Tuning a nanobody against a HicA family toxin

The target is a HicA family toxin from a type II toxin-antitoxin system. The site of interest is a hydrophobic patch formed by helices and the C-terminal loop, with basic side chains along one edge. Nothing here comes from an experiment: structures and outcomes alike are predictions.

Target sequence: MKAKHRKTLQAVFTKPTLPGIIFSDMESLVIAVGGLIRESEGSRVVFELNGKRLYPHRPHPGKEAKRYQVEELRELLTSQGITP

Starting nanobody: QLQLQESGPGLVKPSETLSLTCTVSGGKILLLFTLDGWIRQPPGKGLEWIGHIDSDGTTKYNPSLENRVTISVDTSKNQFSLKLSSVTAADTAVYYCARTNEFSDDPLEFHYRGQGTLVTVSS

Predicted structure:
């Protein structure tokens, strides 16, 4: 589990921003670092980490996060000192 | 926004224990992939790493100090602490609490640190 989360962390911080990062792996990473995942309207999800929130849509069709969602997660994690 | 703030006595007598607390706000202690810890800077000298604690609660200490240092956590208060026993004048320094990631090869590389607090060891 930690090794998979580290791979996801490394991928999220890769520049230029990668396509193909799996959205559910980002959700798992948020949970692993002590954050919360909540469902919202439609396909929208809330990523919450220490009072800061992101409101990404789950991908449909497919499994991959949009690049801007990866960039937003990168900034959220950086704000807590969580970096590869 | 994440902030770290040191607190504790600024004056400690020789042979006694230096005790400091870091209060973390805008974030939580024991986050996966982070290390929370202590560094110090004696007057006119460079930074010295004291030790850190990871998200599992595992501590690592500077070998030169490890016999005298303990780092602990209080999750209910979102704090981590330093105790340095048997102090001498050589332990007079500005002490900082700090956060870094667990993958850095440089123990003095940190993303966040406190403002620092001077601790003087004197009779």
């Amino acid at each position: 589990m930690k090794a998979k989360h580290r791979k996801t962390l490394q991928a999220v911080f890769t520049k230029p921003t990668l396509p193909g990062i799996i959205f559910s792996d980002m959700e798992s990473l948020v949970i692993a670092v002590g954050g919360l995942i909540r469902e919202s309207e439609g396909s929208r999800v809330v990523f919450e980490l220490n009072g800061k929130r992101l409101y990404p849509h789950r991908p449909h069709p497919g499994k991959e996060a949009k690049r801007y969602q990866v960039e937003e997660l990168r900034e959220l994690l950086t704000s807590q000192g969580i970096t590869p | 926004q994440l902030q770290l703030q040191e607190s504790g006595p600024g004056l400690v007598k020789p042979s006694e224990t230096l005790s400091l607390t870091c209060t973390v706000s805008g974030g939580k202690i024991l986050l996966l992939f982070t290390l929370d810890g202590w560094i110090r800077q004696p007057p006119g000298k460079g930074l010295e790493w004291i030790g850190h604690i990871d998200s599992d609660g595992t501590t690592k200490y500077n070998p030169s100090l490890e016999n005298r240092v303990t780092i602990s956590v209080d999750t209910s208060k979102n704090q981590f602490s330093l105790k340095l026993s048997s102090v001498t004048a050589a332990d007079t320094a500005v002490y900082y609490c700090a956060r870094t990631n667990e993958f850095s090869d440089d123990p003095l590389e940190f993303h966040y640190r406190g403002q620092g607090t001077l601790v003087t060891v004197s009779s």

Numbering is sequential along each chain, with no antibody scheme applied. The binder's CDR1 covers the target's Leu9, Val33 and Ile82, while CDR3 reaches its Lys2, Arg6 and C-terminal residues. Each variant is built on the running best, initially the starting design.

G26S+L32F, both in CDR1, gives a far poorer predicted binder. The backbone of binder Gly26 normally hydrogen bonds to target Gln80, and Leu32 rests against the target's Lys2, Ala32 and Val33. The variant cannot be placed reliably, so a strained backbone and an oversized ring both remain possible causes.

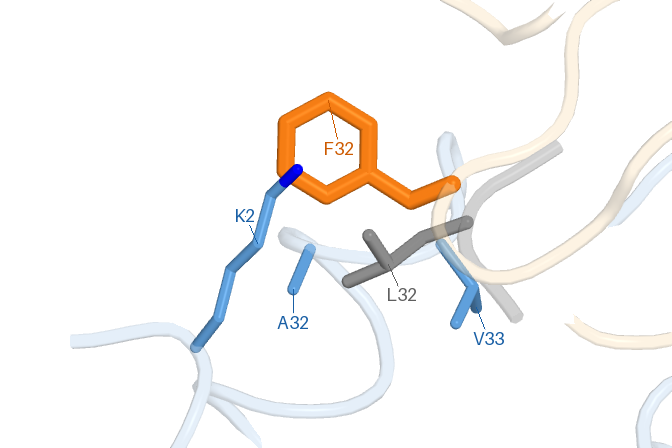
L32F beside target Lys2, Ala32 and Val33, with the old side chain gray, the new one orange and target residues blue. These views use one predicted model apiece and draw its polar contacts as dashes; only those that persist from model to model count as bonds in the text.

With E102W+Y112T in CDR3, predicted affinity decreases sharply. The changes remove Glu102's salt bridge to target Lys2 and Tyr112's hydrogen bonds to the target backbone at Thr78 and Ser79. No dependable pose emerges, and the two losses cannot be separated.

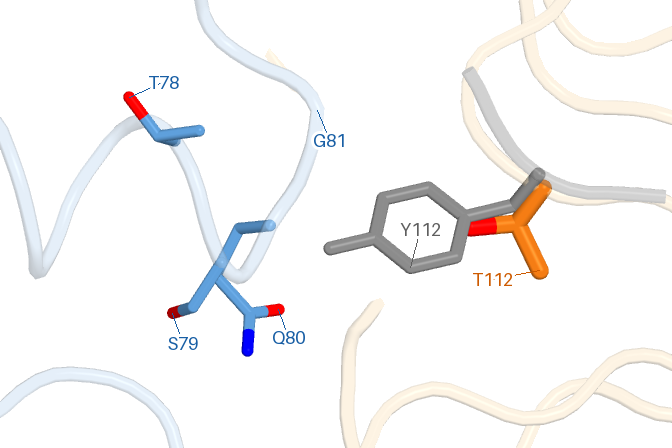
Y112T near target Thr78, Ser79, Gln80 and Gly81.

L31T in CDR1 ranks far higher and becomes the running best. Threonine lies against target Ile82 just as leucine does, while binder His111 loses touch with target Thr83. The contacts do not explain the gain, though a smaller, more polar residue may suit the edge of the patch.

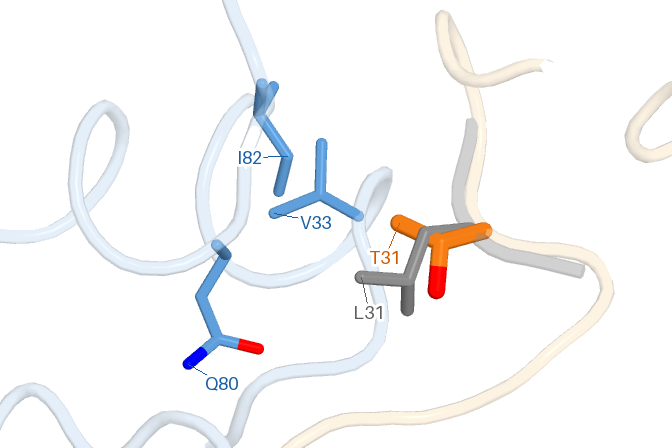
L31T with target Val33, Gln80 and Ile82.

F33N, also in CDR1, ranks far lower. Phe33 nestles among the target's Lys2, His5, Arg6, Leu9, Val33 and Ile82. A small polar amide probably cannot replace the ring on this largely nonpolar surface, and the binding mode becomes uncertain.

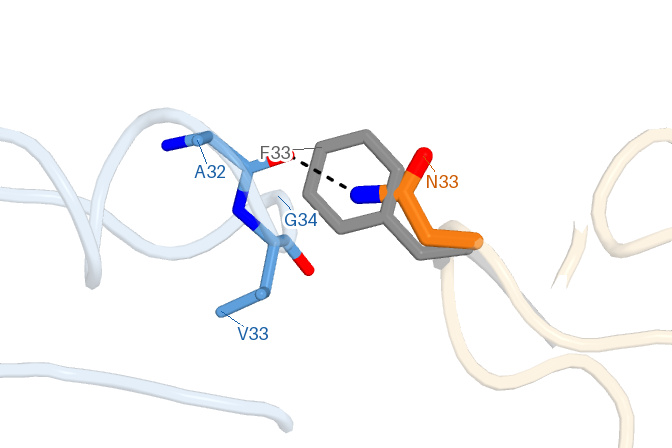
F33N near target Ala32, Val33 and Gly34, with the old binder overlaid.

Predicted affinity decreases steeply with R99Q in CDR3. Arg99 hydrogen bonds to the backbone of target Gln80, and the shorter, neutral glutamine may fail to reach it. There is no trustworthy pose to confirm this.

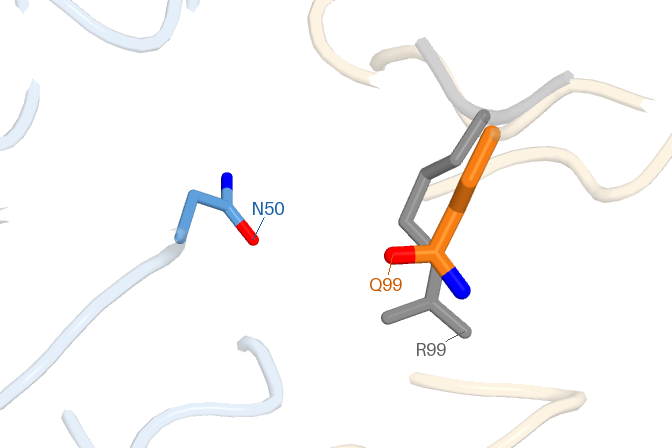
R99Q near target Asn50, with the old binder overlaid.

G27N+Y112N is a much poorer predicted binder, with no settled placement. Gly27 in CDR1 only grazes target Asn50 and Gln80, but may give the loop a shape that other residues resist. Tyr112's hydrogen bonds and its packing against target Ser79 and Gly81 are also given up, so either change could be responsible.

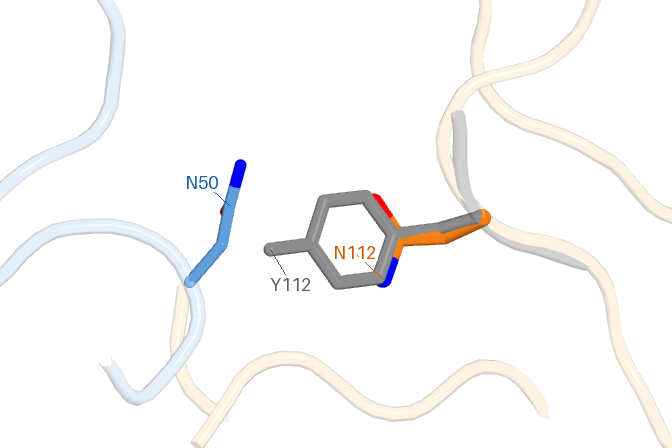
Y112N near target Asn50, with the old binder overlaid.

F103M in CDR3 ranks lower. Methionine keeps the ring's contacts with target Arg6 and Pro84, while binder Asn101 shifts its packing from target Thr83 to Pro84. New contacts from binder Leu2 and Arg99 do not make up the difference. A flat, rigid ring plausibly fits against arginine and proline better than a flexible chain does.

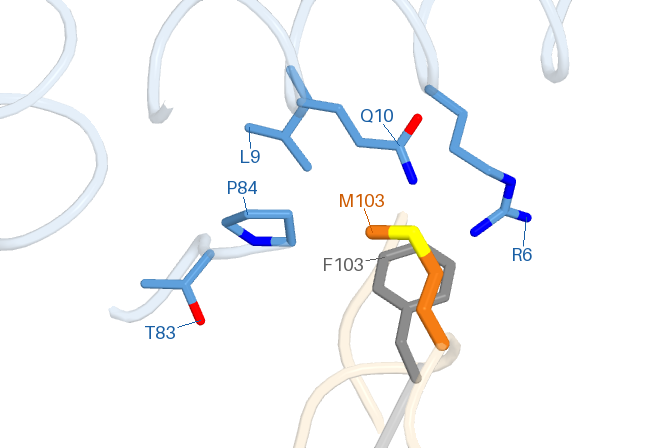
F103M among target Arg6, Leu9, Thr83 and Pro84.

For F33M+R99Q, predicted affinity decreases greatly. Both the Phe33 ring and Arg99's bond to target Gln80 are removed, and the pose is unreliable. Since R99Q is very costly alone, this says little about methionine at position 33.

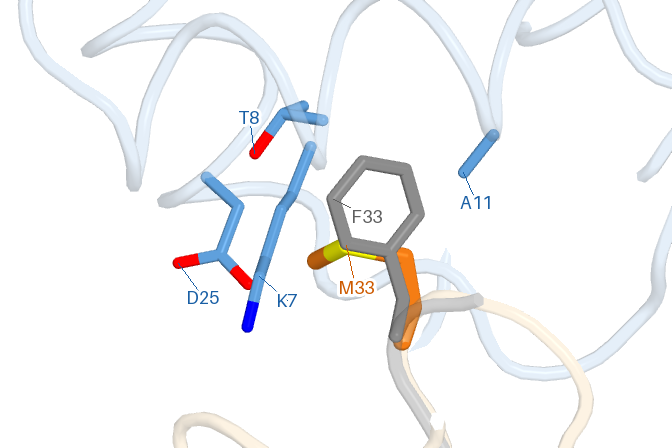
F33M near target Lys7, Thr8, Ala11 and Asp25, with the old binder overlaid.

F33K makes a far poorer predicted binder. In the original arrangement, lysine would bring a positive charge into the hydrophobic patch, close to target Lys2 and Arg6. That likely explains why no convincing complex forms.

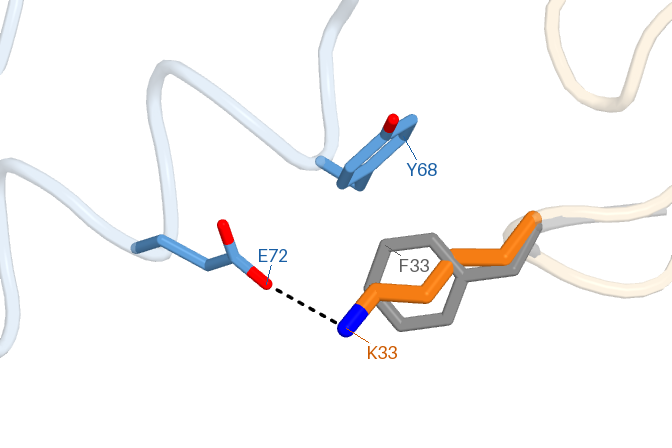
F33K near target Tyr68 and Glu72, with the old binder overlaid.

G27A+F33Y ranks much lower, and its placement is doubtful. The additions are only a methyl and a hydroxyl. The first may disturb the loop, or the second may fit badly where Phe33 meets target Leu9 and Val33.

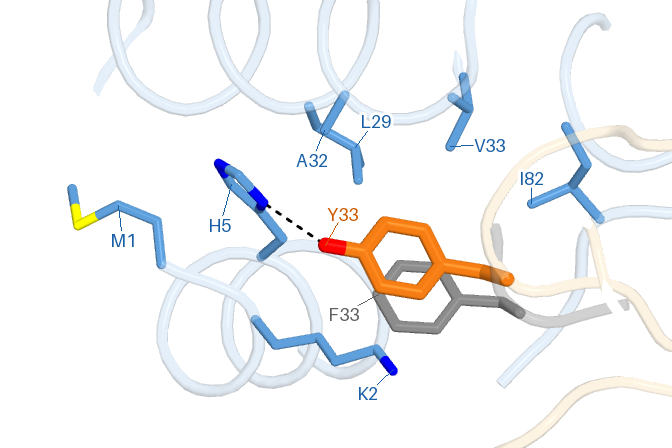
F33Y among target Lys2, His5, Leu29, Val33 and Ile82.

D105E in CDR3 leaves predicted affinity about the same and is not carried forward. Neither acid makes a lasting contact with the target, so the extra methylene presumably has little to act on.

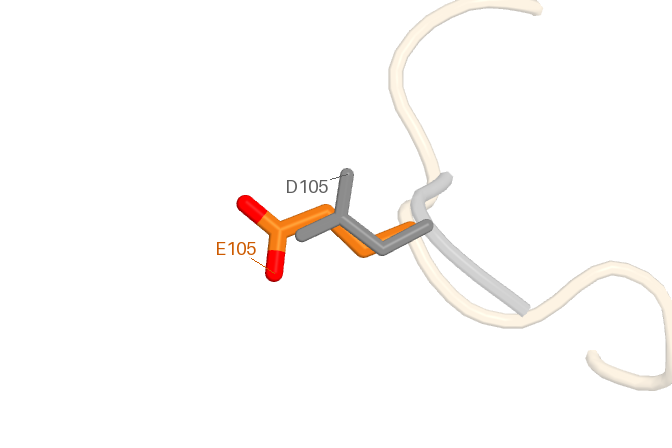
D105E, with no target residue close enough to draw.

G26F+L32G ranks far lower. Phe26 retains the backbone hydrogen bond to target Gln80, but Leu32's packing gives way to a backbone hydrogen bond between Gly32 and target Val33. Binder Lys28 and Thr31 pick up target Asn50, while Phe33 loses target Arg6 and framework Leu2 loses target Gln80. The new contacts seem a poor trade for the lost packing, although neither change is tested alone.

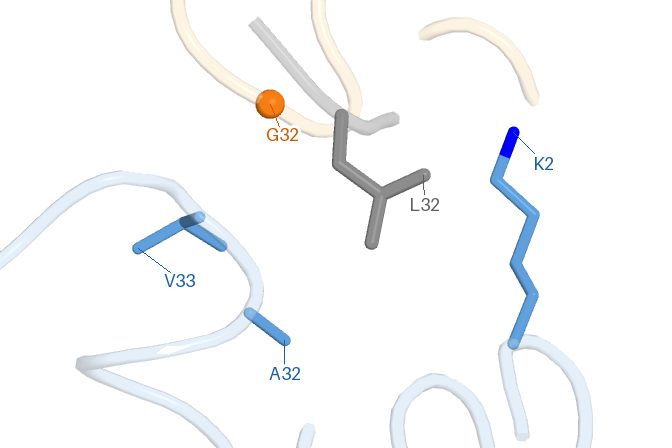
L32G beside target Lys2, Ala32 and Val33.

With T34V+Y112M, predicted affinity increases, and both changes join L31T in the running best. In CDR1, Val34 keeps threonine's contact with target Ile82, and a methyl in place of a hydroxyl may better suit that hydrophobic neighbor. Met112 has no stable target contact, while binder His111 now leans on target Gly81. The credit cannot be divided, but Tyr112's hydrogen bonds are evidently dispensable in this combination.

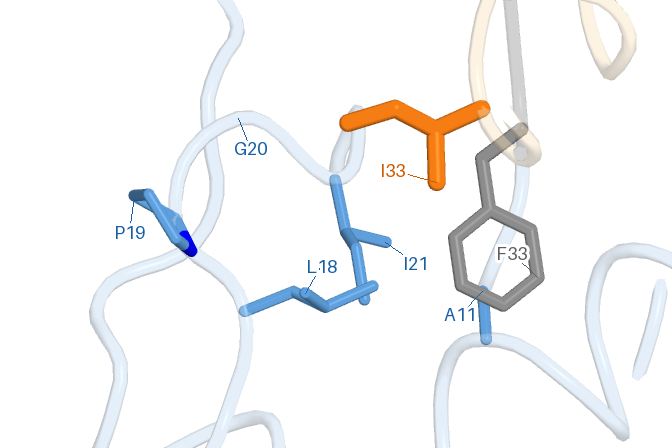
F33I near target Ala11, Leu18, Pro19 and Ile21, with the old binder overlaid.

Correction on order: the F33I change just mentioned belongs to the variant F33I+R99K, which precedes T34V+Y112M and is a much poorer predicted binder than the L31T running best it is built on. Isoleucine stays hydrophobic but lacks the ring's broad face, and lysine stays positive but may not reproduce arginine's bond to the backbone of target Gln80. Without a credible pose, neither can be singled out. T34V+Y112M is therefore also built on L31T alone.

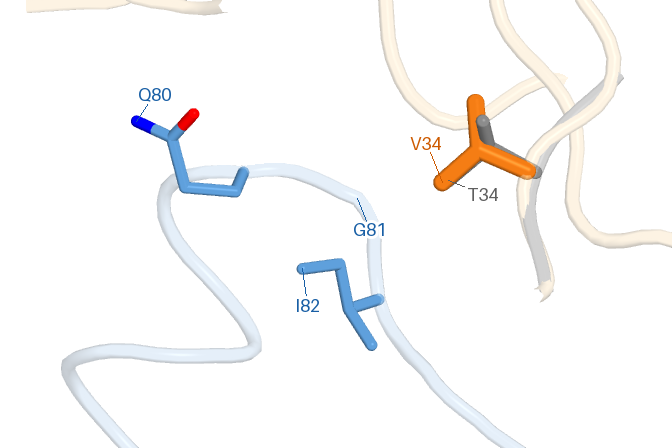
T34V with target Gln80, Gly81 and Ile82.

L32M+E102R is a far poorer predicted binder than the running best, with no clear binding mode. Arginine puts a positive charge where Glu102 pairs with target Lys2, so repulsion is a reasonable guess. Methionine may also fit less snugly than leucine against target Ala32 and Val33.

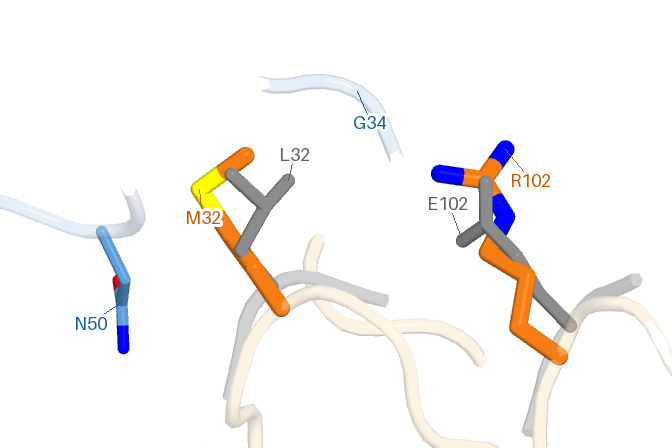
L32M+E102R near target Gly34 and Asn50, with the old binder overlaid.

G27H causes a large decrease in predicted affinity. Where glycine hardly reaches the target, histidine hydrogen bonds to the backbone of target Val33 and touches Gly34 and Leu49. However, binder Leu2 and Gly26 both lose target Gln80, and Thr31 moves from target Ile82 to Val33. Making room for the side chain appears to pull CDR1 out of position.

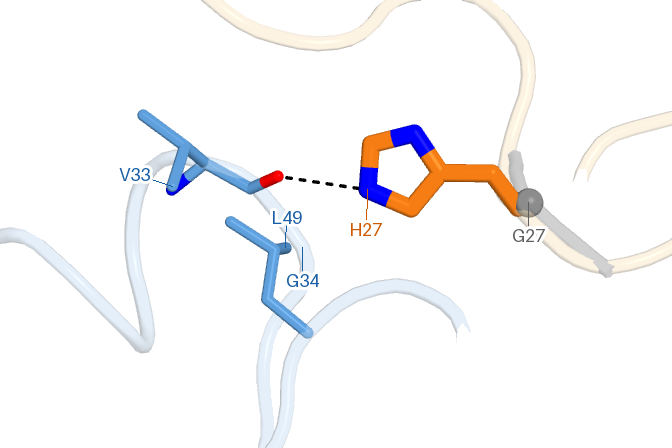
G27H near target Val33, Gly34 and Leu49, with the old binder overlaid.

E102W+F103Q ranks much lower. Trp102 lies against target Lys2 and Arg6 with no salt bridge, and Gln103 hydrogen bonds to Arg6 but gives up the ring's packing there and on Pro84. Although binder Asn101 gains bonds to the target backbone, these probably cannot repay the lost charge pair and aromatic contact.

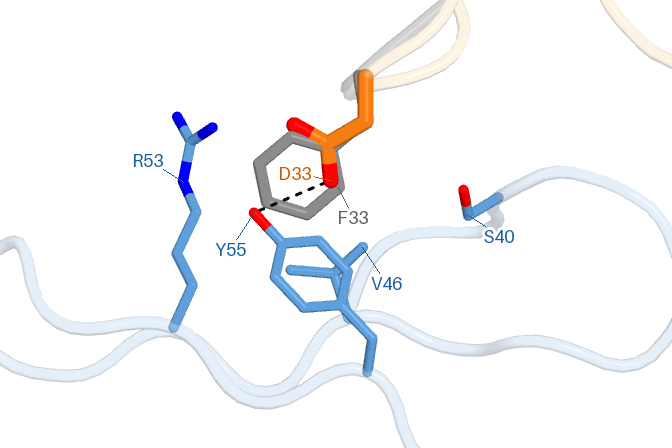
F33D near target Ser40, Val46, Arg53 and Tyr55, with the old binder overlaid.

F33D, which comes between G27H and E102W+F103Q, ranks far lower too and cannot be positioned with confidence. Burying a short, charged side chain where the ring meets target Leu9, Val33 and Ile82 is likely expensive. Neither variant is carried forward.

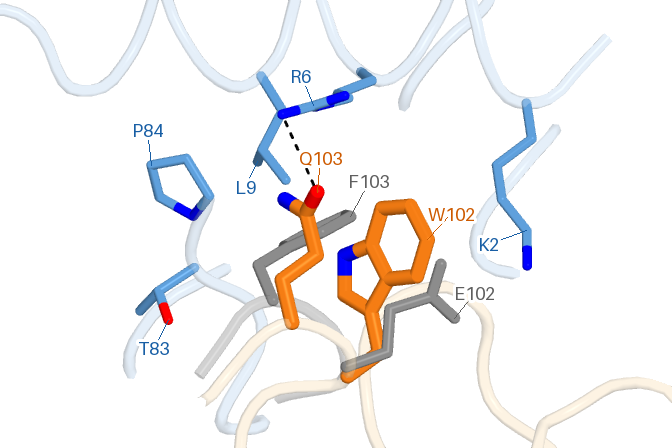
E102W+F103Q among target Lys2, Arg6, Thr83 and Pro84.

The best design overall is L31T+T34V+Y112M, a far better predicted binder than the start, with a confidently modelled interface.

Final sequence: QLQLQESGPGLVKPSETLSLTCTVSGGKILTLFVLDGWIRQPPGKGLEWIGHIDSDGTTKYNPSLENRVTISVDTSKNQFSLKLSSVTAADTAVYYCARTNEFSDDPLEFHMRGQGTLVTVSS

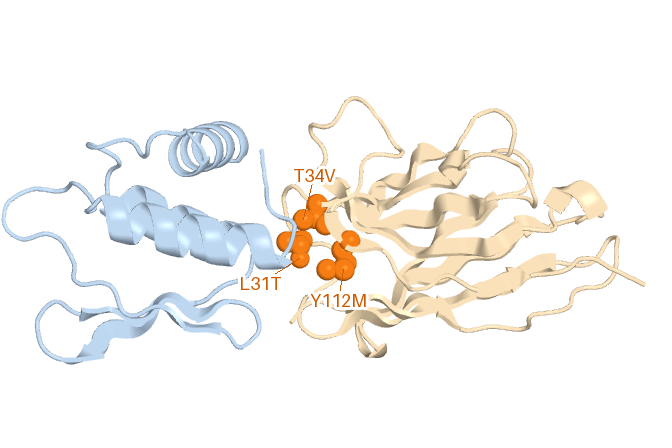
The final complex, with the target pale blue, the binder pale orange and the changed side chains as orange spheres.

The predictions favor phenylalanine at binder position 33, seated among the target's His5, Leu9, Val33 and Ile82, with Leu32 alongside. Small branched residues, Thr31 and Val34, suit the contact with target Ile82, though valine is only tested together with Met112. In CDR3, they favor Arg99 reaching the backbone of target Gln80 and an aromatic ring at 103 against target Arg6 and Pro84. Glu102 opposite target Lys2 also looks worth keeping, but its evidence, like that for Gly26 and Leu32, comes only from paired changes. They disfavor polar or charged residues at 33, bulk at 27, and trading established packing for new hydrogen bonds.